The target is a CdiI immunity protein domain-containing protein from Amycolatopsis. Its site is a largely helical surface bordered by loops and a strand, where acidic and aromatic side chains lie close together. The binder is a 125-residue nanobody, numbered sequentially along its chain, as is the target. Every structure and binding outcome here is computed, and none comes from an experiment.

Target sequence: MNMPPGFEEDFQYLMEYASEDWVGMAPLSATASAMAGKHPTLEQEISSLLKLVSELMDHGALPGDLIKDYPDFVPWVGTKAEILERIERETRALGDMPVSGEVAWFHVVDENLRV

Starting binder, which is the first baseline: QVQLQESGGGLVQAGGSLRLSCTTSGFTFGGYPGSWFRQAPGEEREFVGEIGSKGSFIRYADSVKGRFTISRDNAKNTFYLQMNSLKTEDTAVYYCARRDFGLLRTYGPEGFAPWGQGTQVTVSS

Computed backbone of the complex, before any changes:
Amino acid sequence: MNMPPGFEEDFQYLMEYASEDWVGMAPLSATASAMAGKHPTLEQEISSLLKLVSELMDHGALPGDLIKDYPDFVPWVGTKAEILERIERETRALGDMPVSGEVAWFHVVDENLRV
Amino acid sequence: QVQLQESGGGLVQAGGSLRLSCTTSGFTFGGYPGSWFRQAPGEEREFVGEIGSKGSFIRYADSVKGRFTISRDNAKNTFYLQMNSLKTEDTAVYYCARRDFGLLRTYGPEGFAPWGQGTQVTVSS
């Protein structure tokens, strides 16, 4: 996977943030757009987003929903493949890259995976 | 319509304290980071600090670290800047802003919208 300058720093920051807090989709979309290169098509951005989400999940940052009661973050249930398919489907339904409040939130629930 | 409103600015002597509030409306604030910037005359807006959506991820500019504290109350759609041990160089218009887009590790003002109207803090010697 060819990565833009600064990707390692961006990914590490997403993991640090997700380890302590909830990360919305806007920063993931920005990172995915940078991964996709100069003047990407929406298809290229979505492909990069799925790669980014796959890497985040491999490191313990899981997609989920925020609810108003405890627990306030509820990870989605499913295999990695099912989760990626859902993110792809919901993003395509938007017709643009998601902003925070759309699709999913990310958080590292397992304390042993937090950075 | 998305809005942020600062309050709590004023005149204070060096060594004193002030608490700023940023009240938000028109969006689900608990889902977004909250940020404070400041701008002295003739200067660009300078990042002061940011608090994550849950209130657990908090970052400060080196110039205020240890003196300023950010907190939030999502039930009130409000976040705060407690400023202690104020110095004359803290004199500025203070703005709150929402990190709406852009990379989380960048703190340039271009990654933030909307902005509040600003509140003046003046620290006299």

Taken as a pair, S53I+R59M is predicted to disfavor binding. In CDR2, Ile53 keeps the backbone hydrogen bond that Ser53 makes to target Asp21, adds one to target Tyr17 and rests against target Trp105. Met59 gives up the arginine's light contact with target Tyr13, Glu16 and Glu20, and binder Tyr32 leaves target Ser100. Removing a positive charge beside two glutamates may outweigh the gains.

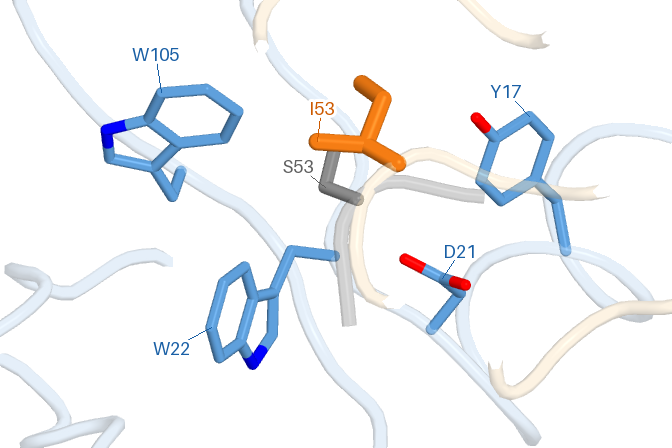
S53I beside target Tyr17, Asp21, Trp22 and Trp105, with the old side chain gray, the new one orange and target residues blue. The close-ups each come from a single predicted structure, whose polar contacts are dashed; the text follows the consensus of the predictions, so the two can differ.

Were the binder to take on P33D+G52D, the predicted result would be a large loss of binding. Pro33 in CDR1 and Gly52 in CDR2 both graze target Tyr17, and Gly52 also approaches target Asp21. The candidate cannot be placed reliably, possibly because it brings two carboxylates to an already acidic surface.

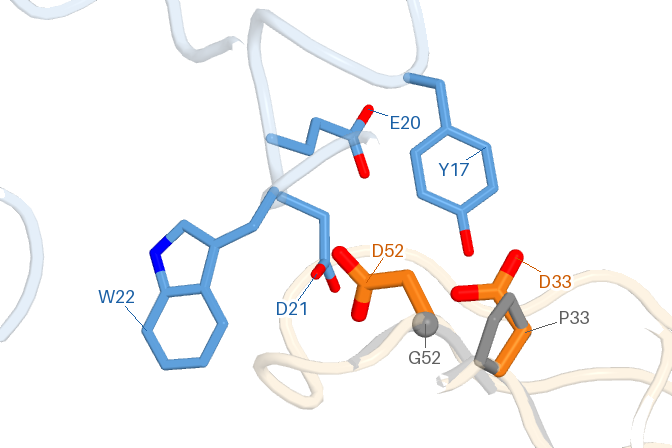
P33D+G52D laid onto the baseline pose, near target Tyr17, Glu20, Asp21 and Trp22.

The candidate Y32W+G55R registers as a large computed regression from the baseline. Tyr32 lies against target Ser100 and hydrogen-bonds to its backbone, whereas Trp32 meets target Ala26 in a shifted pose. Arg55 keeps the glycine's backbone bond to target Asp21 but adds no salt bridge. Binder Glu50 gains a bond to target Tyr13, while binder Leu103 loses target Asp10 and Ala30.

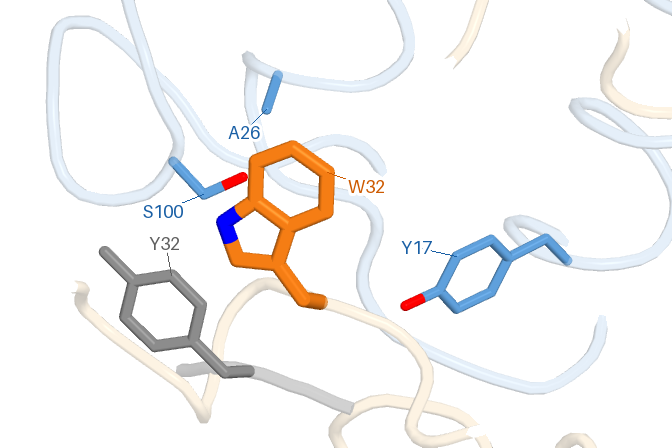
Y32W with target Tyr17, Ala26 and Ser100.

In the model, Y32V+G52K appears to disfavor binding strongly. No dependable pose emerges. Valine lacks the reach and hydroxyl that Tyr32 offers target Ser100, and a lysine may not fit where Gly52 sits close to target Tyr17 and Asp21, even with a complementary charge.

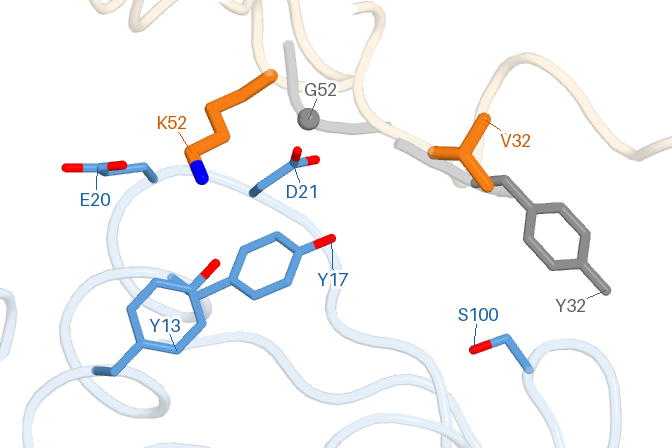
Y32V+G52K with target Tyr13, Tyr17, Glu20, Asp21 and Ser100.

Adopting P33W+F57M would be expected to weaken binding. Trp33 does more than the proline, packing against target Tyr17 and Asp21 and hydrogen-bonding to Asp21 and the target Trp22 backbone. However, Phe57 in CDR2 spans target Tyr13, Glu16, Tyr17, Glu20 and Asp21, and Met57 retains only Tyr17 and Glu20. Binder Gly55 and Ser56 also lose their backbone bonds to target Asp21, suggesting a less well seated loop.

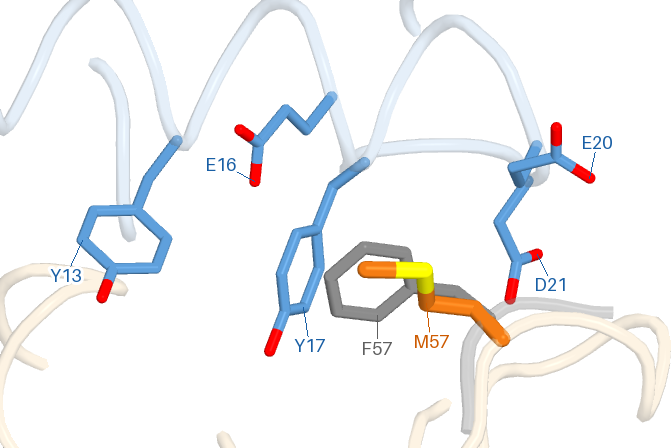
F57M against target Tyr13, Glu16, Tyr17, Glu20 and Asp21.

For G52R+L103Y, the prediction is a steep fall from the baseline. Unlike glycine, Arg52 packs against target Tyr17 and forms a salt bridge with target Glu20, but the pose moves and binder Gly55 loses its bond to target Asp21. In CDR3, Tyr103 holds none of the leucine's contacts with target Asp10, Ala30 and Thr31. The new salt bridge apparently cannot pay for the rearrangement.

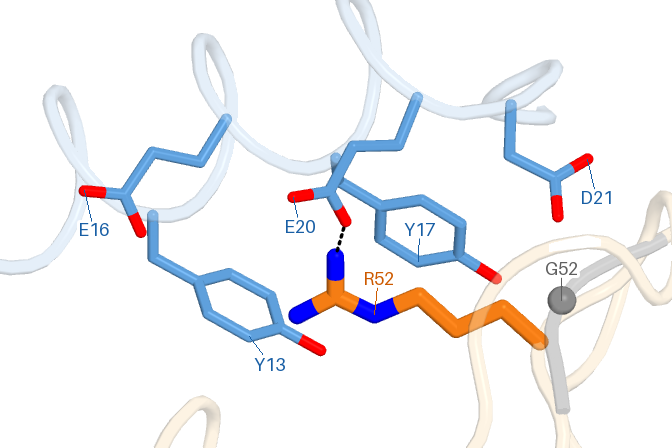
G52R among target Tyr13, Glu16, Tyr17, Glu20 and Asp21.

Taken together, S56Y+F57H is computed to disfavor binding. Tyr56 trades the serine's packing against target Glu20 for target Asp21 and Trp22. His57 hydrogen-bonds to target Glu20 but lacks the phenylalanine's contact with target Tyr13 and Glu16, and the binder shifts. The smaller, more polar ring may cover this helix less well.

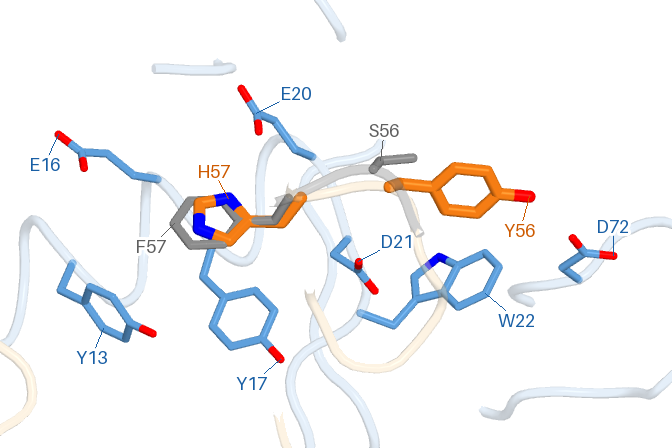
S56Y+F57H with target Tyr13, Glu16, Tyr17, Glu20, Asp21 and Trp22.

With G52F+R105N, the binder would be predicted to lose binding strength. Phe52 presses against target Tyr17, Glu20 and Asp21, but the pose changes and binder Gly55 again loses its backbone bond. In CDR3, Arg105 forms a salt bridge with target Asp10, bonds to the target Gly6 backbone and lies along target Glu9 and Tyr13. Asn105 only brushes the two acids. Either change could account for the loss.

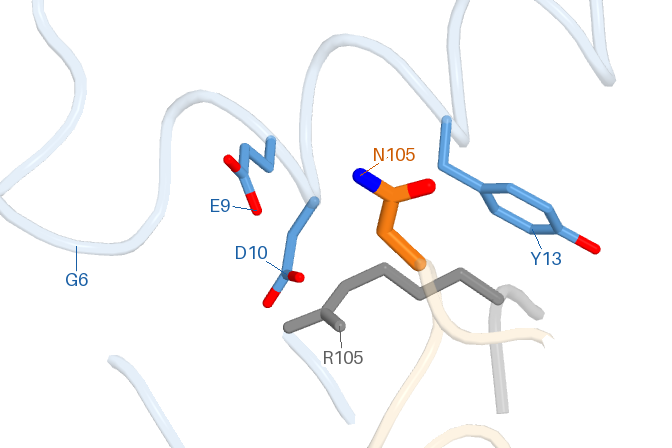
R105N near target Gly6, Glu9, Asp10 and Tyr13.

The candidate G34Y+S53F registers as a large computed improvement on the baseline. Where Ser53 offers only a backbone bond to target Asp21, Phe53 packs against target Trp22 and Trp105 and makes a backbone bond to target Tyr17. The pose shifts: binder Tyr32 moves from target Ser100 to Ala26, binder Pro33 settles on target Tyr17, and binder Glu50 hydrogen-bonds to target Tyr13.

Burying an aromatic ring against two tryptophans is a plausible source of the gain. Tyr34 in CDR1, like the glycine it replaces, has no stable target contact, but it could support the loops from within, so the credit cannot be divided. Both changes are carried forward as the new baseline.

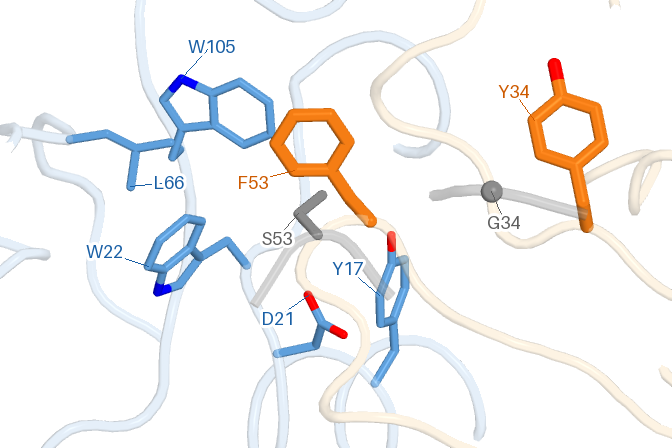
G34Y+S53F with target Tyr17, Asp21, Trp22, Leu66 and Trp105.

On this baseline, P33Y+S56Y is predicted to disfavor binding strongly. Pro33 now lies against target Tyr13 and Tyr17, and Tyr33 keeps only the latter while bonding to the target Trp22 backbone. Tyr56 adds packing against target Asp21 to the serine's backbone bond. The hydrogen bonds from binder Glu50 to target Tyr13 and from binder Phe53 to target Tyr17 disappear, suggesting that the larger rings unsettle their neighbors.

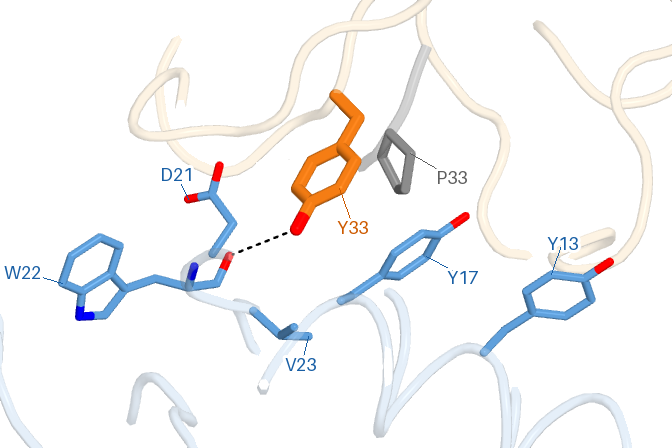
P33Y beside target Tyr13, Tyr17, Asp21 and Trp22.

Were the binder to take on F53T+G55R, the modelled result would be a large loss of binding. Thr53 still touches target Trp105 and adds hydrogen bonds, including to target Tyr17 and the Trp22 backbone, but the phenylalanine's packing against Trp22 is gone. Arg55 merely preserves the backbone bond to target Asp21. Polar bonds may be a poor substitute for aromatic burial here, although G55R also appears in an earlier large loss and may share responsibility.

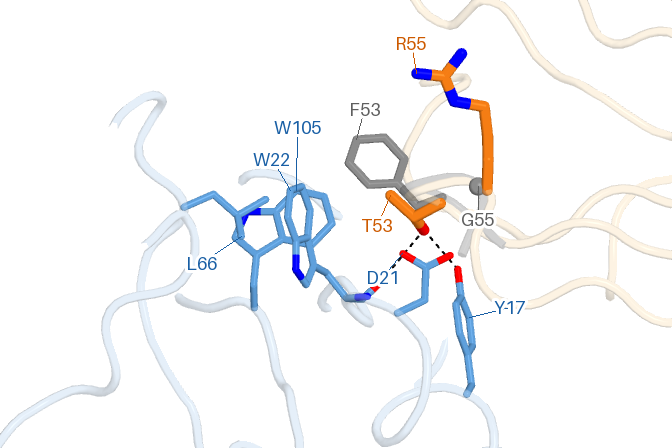
F53T+G55R with target Tyr17, Asp21, Trp22 and Trp105.

For F57Q+R105Y, the prediction is a severe regression from the baseline. The changes remove the broad contact of Phe57 with the helix around target Tyr17 and the positive charge of Arg105 beside target Glu9 and Asp10. The modelled complex is too uncertain to assign new contacts, but the result agrees with the other losses that involve Phe57.

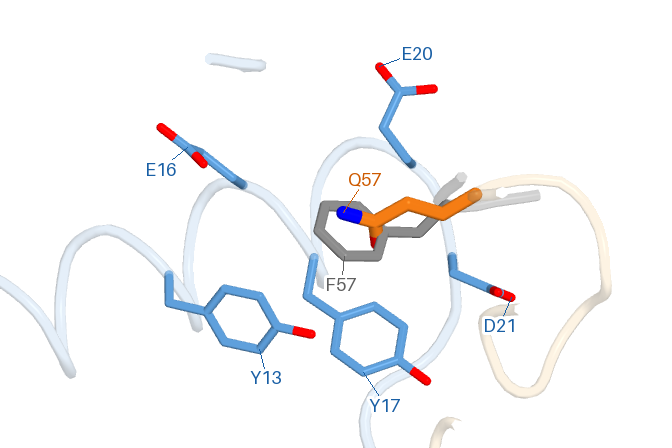
F57Q with target Tyr13, Glu16, Tyr17, Glu20 and Asp21.

As modelled, F101T+G108S appears to be binding-neutral. Phe101 in CDR3 nestles against target Tyr13, Leu14 and Pro27, whereas Thr101 only skims target Ala30. Binder position 108 has no lasting contact in either form. Binder Leu104 gains packing and a backbone bond with target Asp10, which may compensate. The changes are not kept.

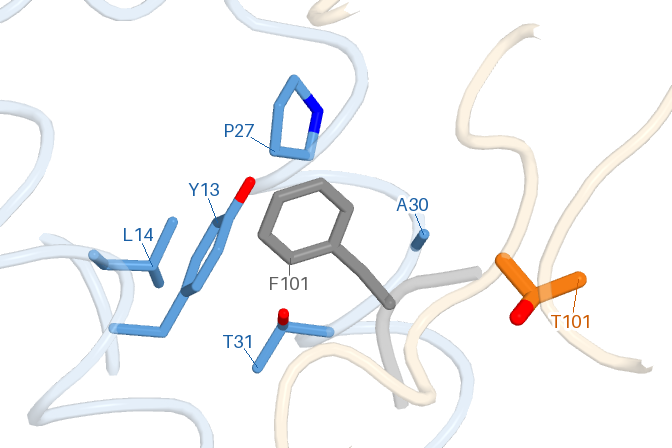
F101T near target Tyr13, Leu14, Pro27 and Ala30.

Adopting R99K+F101I would be expected to reduce binding. Lys99 in CDR3 stays against target Tyr13 but loses the arginine's hydrogen bond to it, and Ile101 replaces the phenylalanine's packing with faint contact at target Ala26 and Ala30. Since the preceding candidate tolerates losing that ring, the missing Arg99 bond is a reasonable suspect, though it is not isolated.

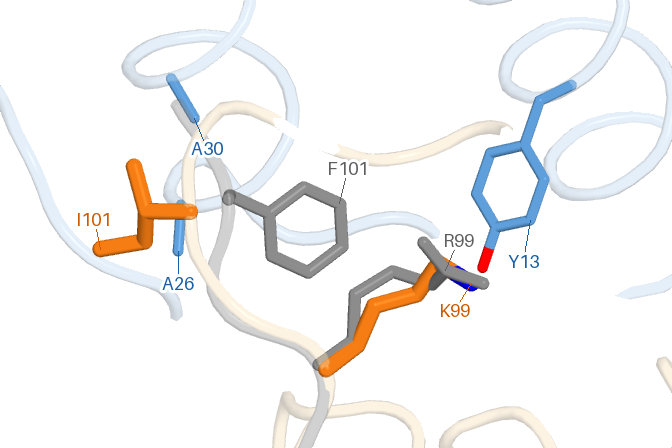
R99K+F101I with the baseline binder laid onto the new pose, near target Tyr13, Ala26 and Ala30.

The candidate G52Y+K54Q is computed to fall far below the baseline. No trustworthy pose is found. Lys54 in CDR2 lies against target Trp22 and forms a salt bridge with target Asp72, which neutral glutamine cannot reproduce. Tyrosine again adds bulk where Gly52 seems to have little room.

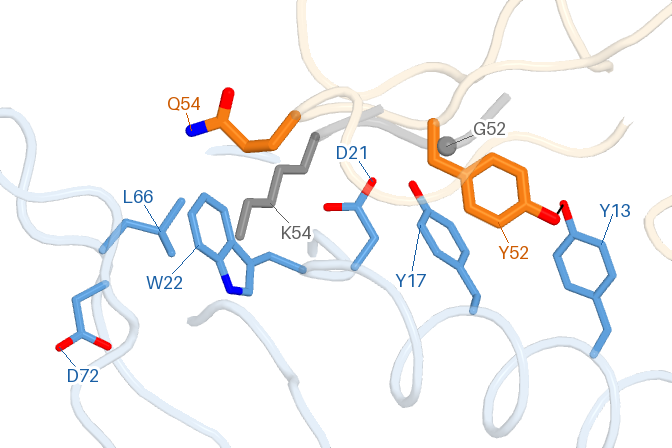
G52Y+K54Q with target Tyr17, Asp21, Trp22 and Asp72.

Taken as a pair, F27V+Y107W leaves predicted binding about the same. Val27 in CDR1 loses the phenylalanine's contact with target Val99, while Trp107 in CDR3 packs against target Tyr13, which the tyrosine scarcely reaches. The effects may cancel or may both be small, and the baseline stands.

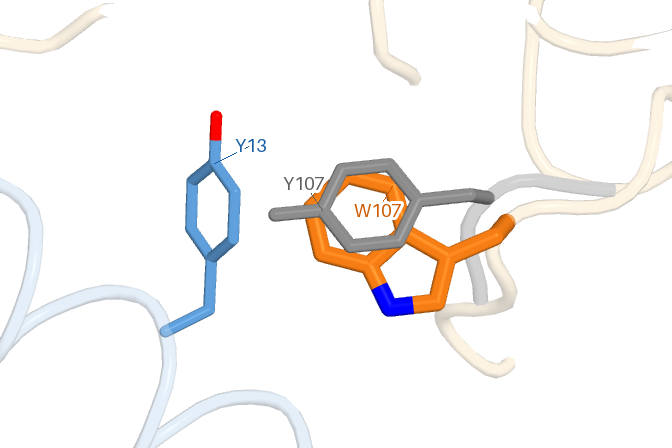
Y107W beside target Tyr13.

With G30D+R105S, the binder would be predicted to gain binding strength. Gly30 in CDR1 hardly meets target Ser100, whereas Asp30 bonds to it through the binder backbone. Ser105 gives up the arginine's packing against target Glu9 and Asp10, and binder Tyr32 gains contact with target Pro27. Arg105 makes no salt bridge in this baseline, so its removal may cost little while CDR1 becomes better seated. Both changes are kept, though their separate effects are unknown.

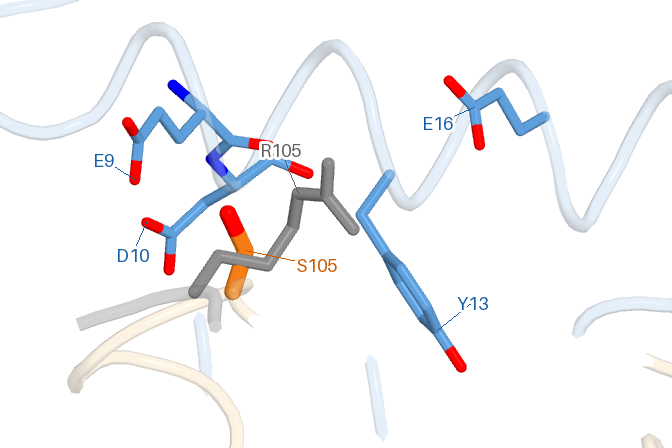
R105S near target Glu9, Asp10, Tyr13 and Glu16.

The highest-ranked design of the series carries G30D+G34Y+S53F+R105S. It is predicted to bind far better than the starting binder, and its interface is modelled with confidence.

Final binder sequence: QVQLQESGGGLVQAGGSLRLSCTTSGFTFDGYPYSWFRQAPGEEREFVGEIGFKGSFIRYADSVKGRFTISRDNAKNTFYLQMNSLKTEDTAVYYCARRDFGLLSTYGPEGFAPWGQGTQVTVSS

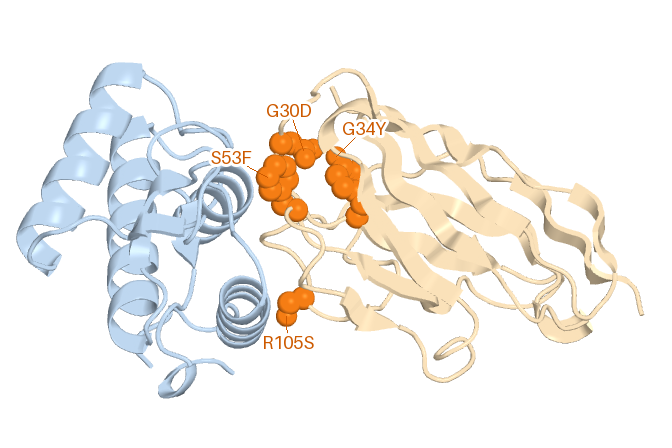
The whole final complex, with the target pale blue, the binder pale orange and side chains that differ from the start as orange spheres.

The predictions favor a binder whose CDR2 backbone, from position 53 through 57, hydrogen-bonds to target Asp21, with an aromatic ring at each end. Phe53 covers target Trp22 and Trp105, whereas isoleucine and threonine pack only against Trp105. Phe57 lies along the target helix from Tyr13 to Glu20. Basic side chains meet the surrounding acids, with binder Lys54 pairing with target Asp72 and binder Arg59 with target Glu16 and Glu20. Binder Glu50 and Arg99 supply hydrogen bonds to target Tyr13. CDR1 contributes a compact Pro33 against target Tyr13 and Tyr17, Tyr32 against target Ala26 and Pro27, and the Asp30 backbone at target Ser100.

Binder positions 27, 101, 105, 107 and 108 look more tolerant in this pose. The predictions argue against a larger residue in place of Gly52, arginine at 55, bulky or acidic replacements for Pro33, tyrosine at 56 and the loss of either CDR2 phenylalanine. Each of these preferences is inferred from paired changes. Across the series, added contacts seldom improve predicted binding when the CDR2 backbone bonds or aromatic packing are disturbed.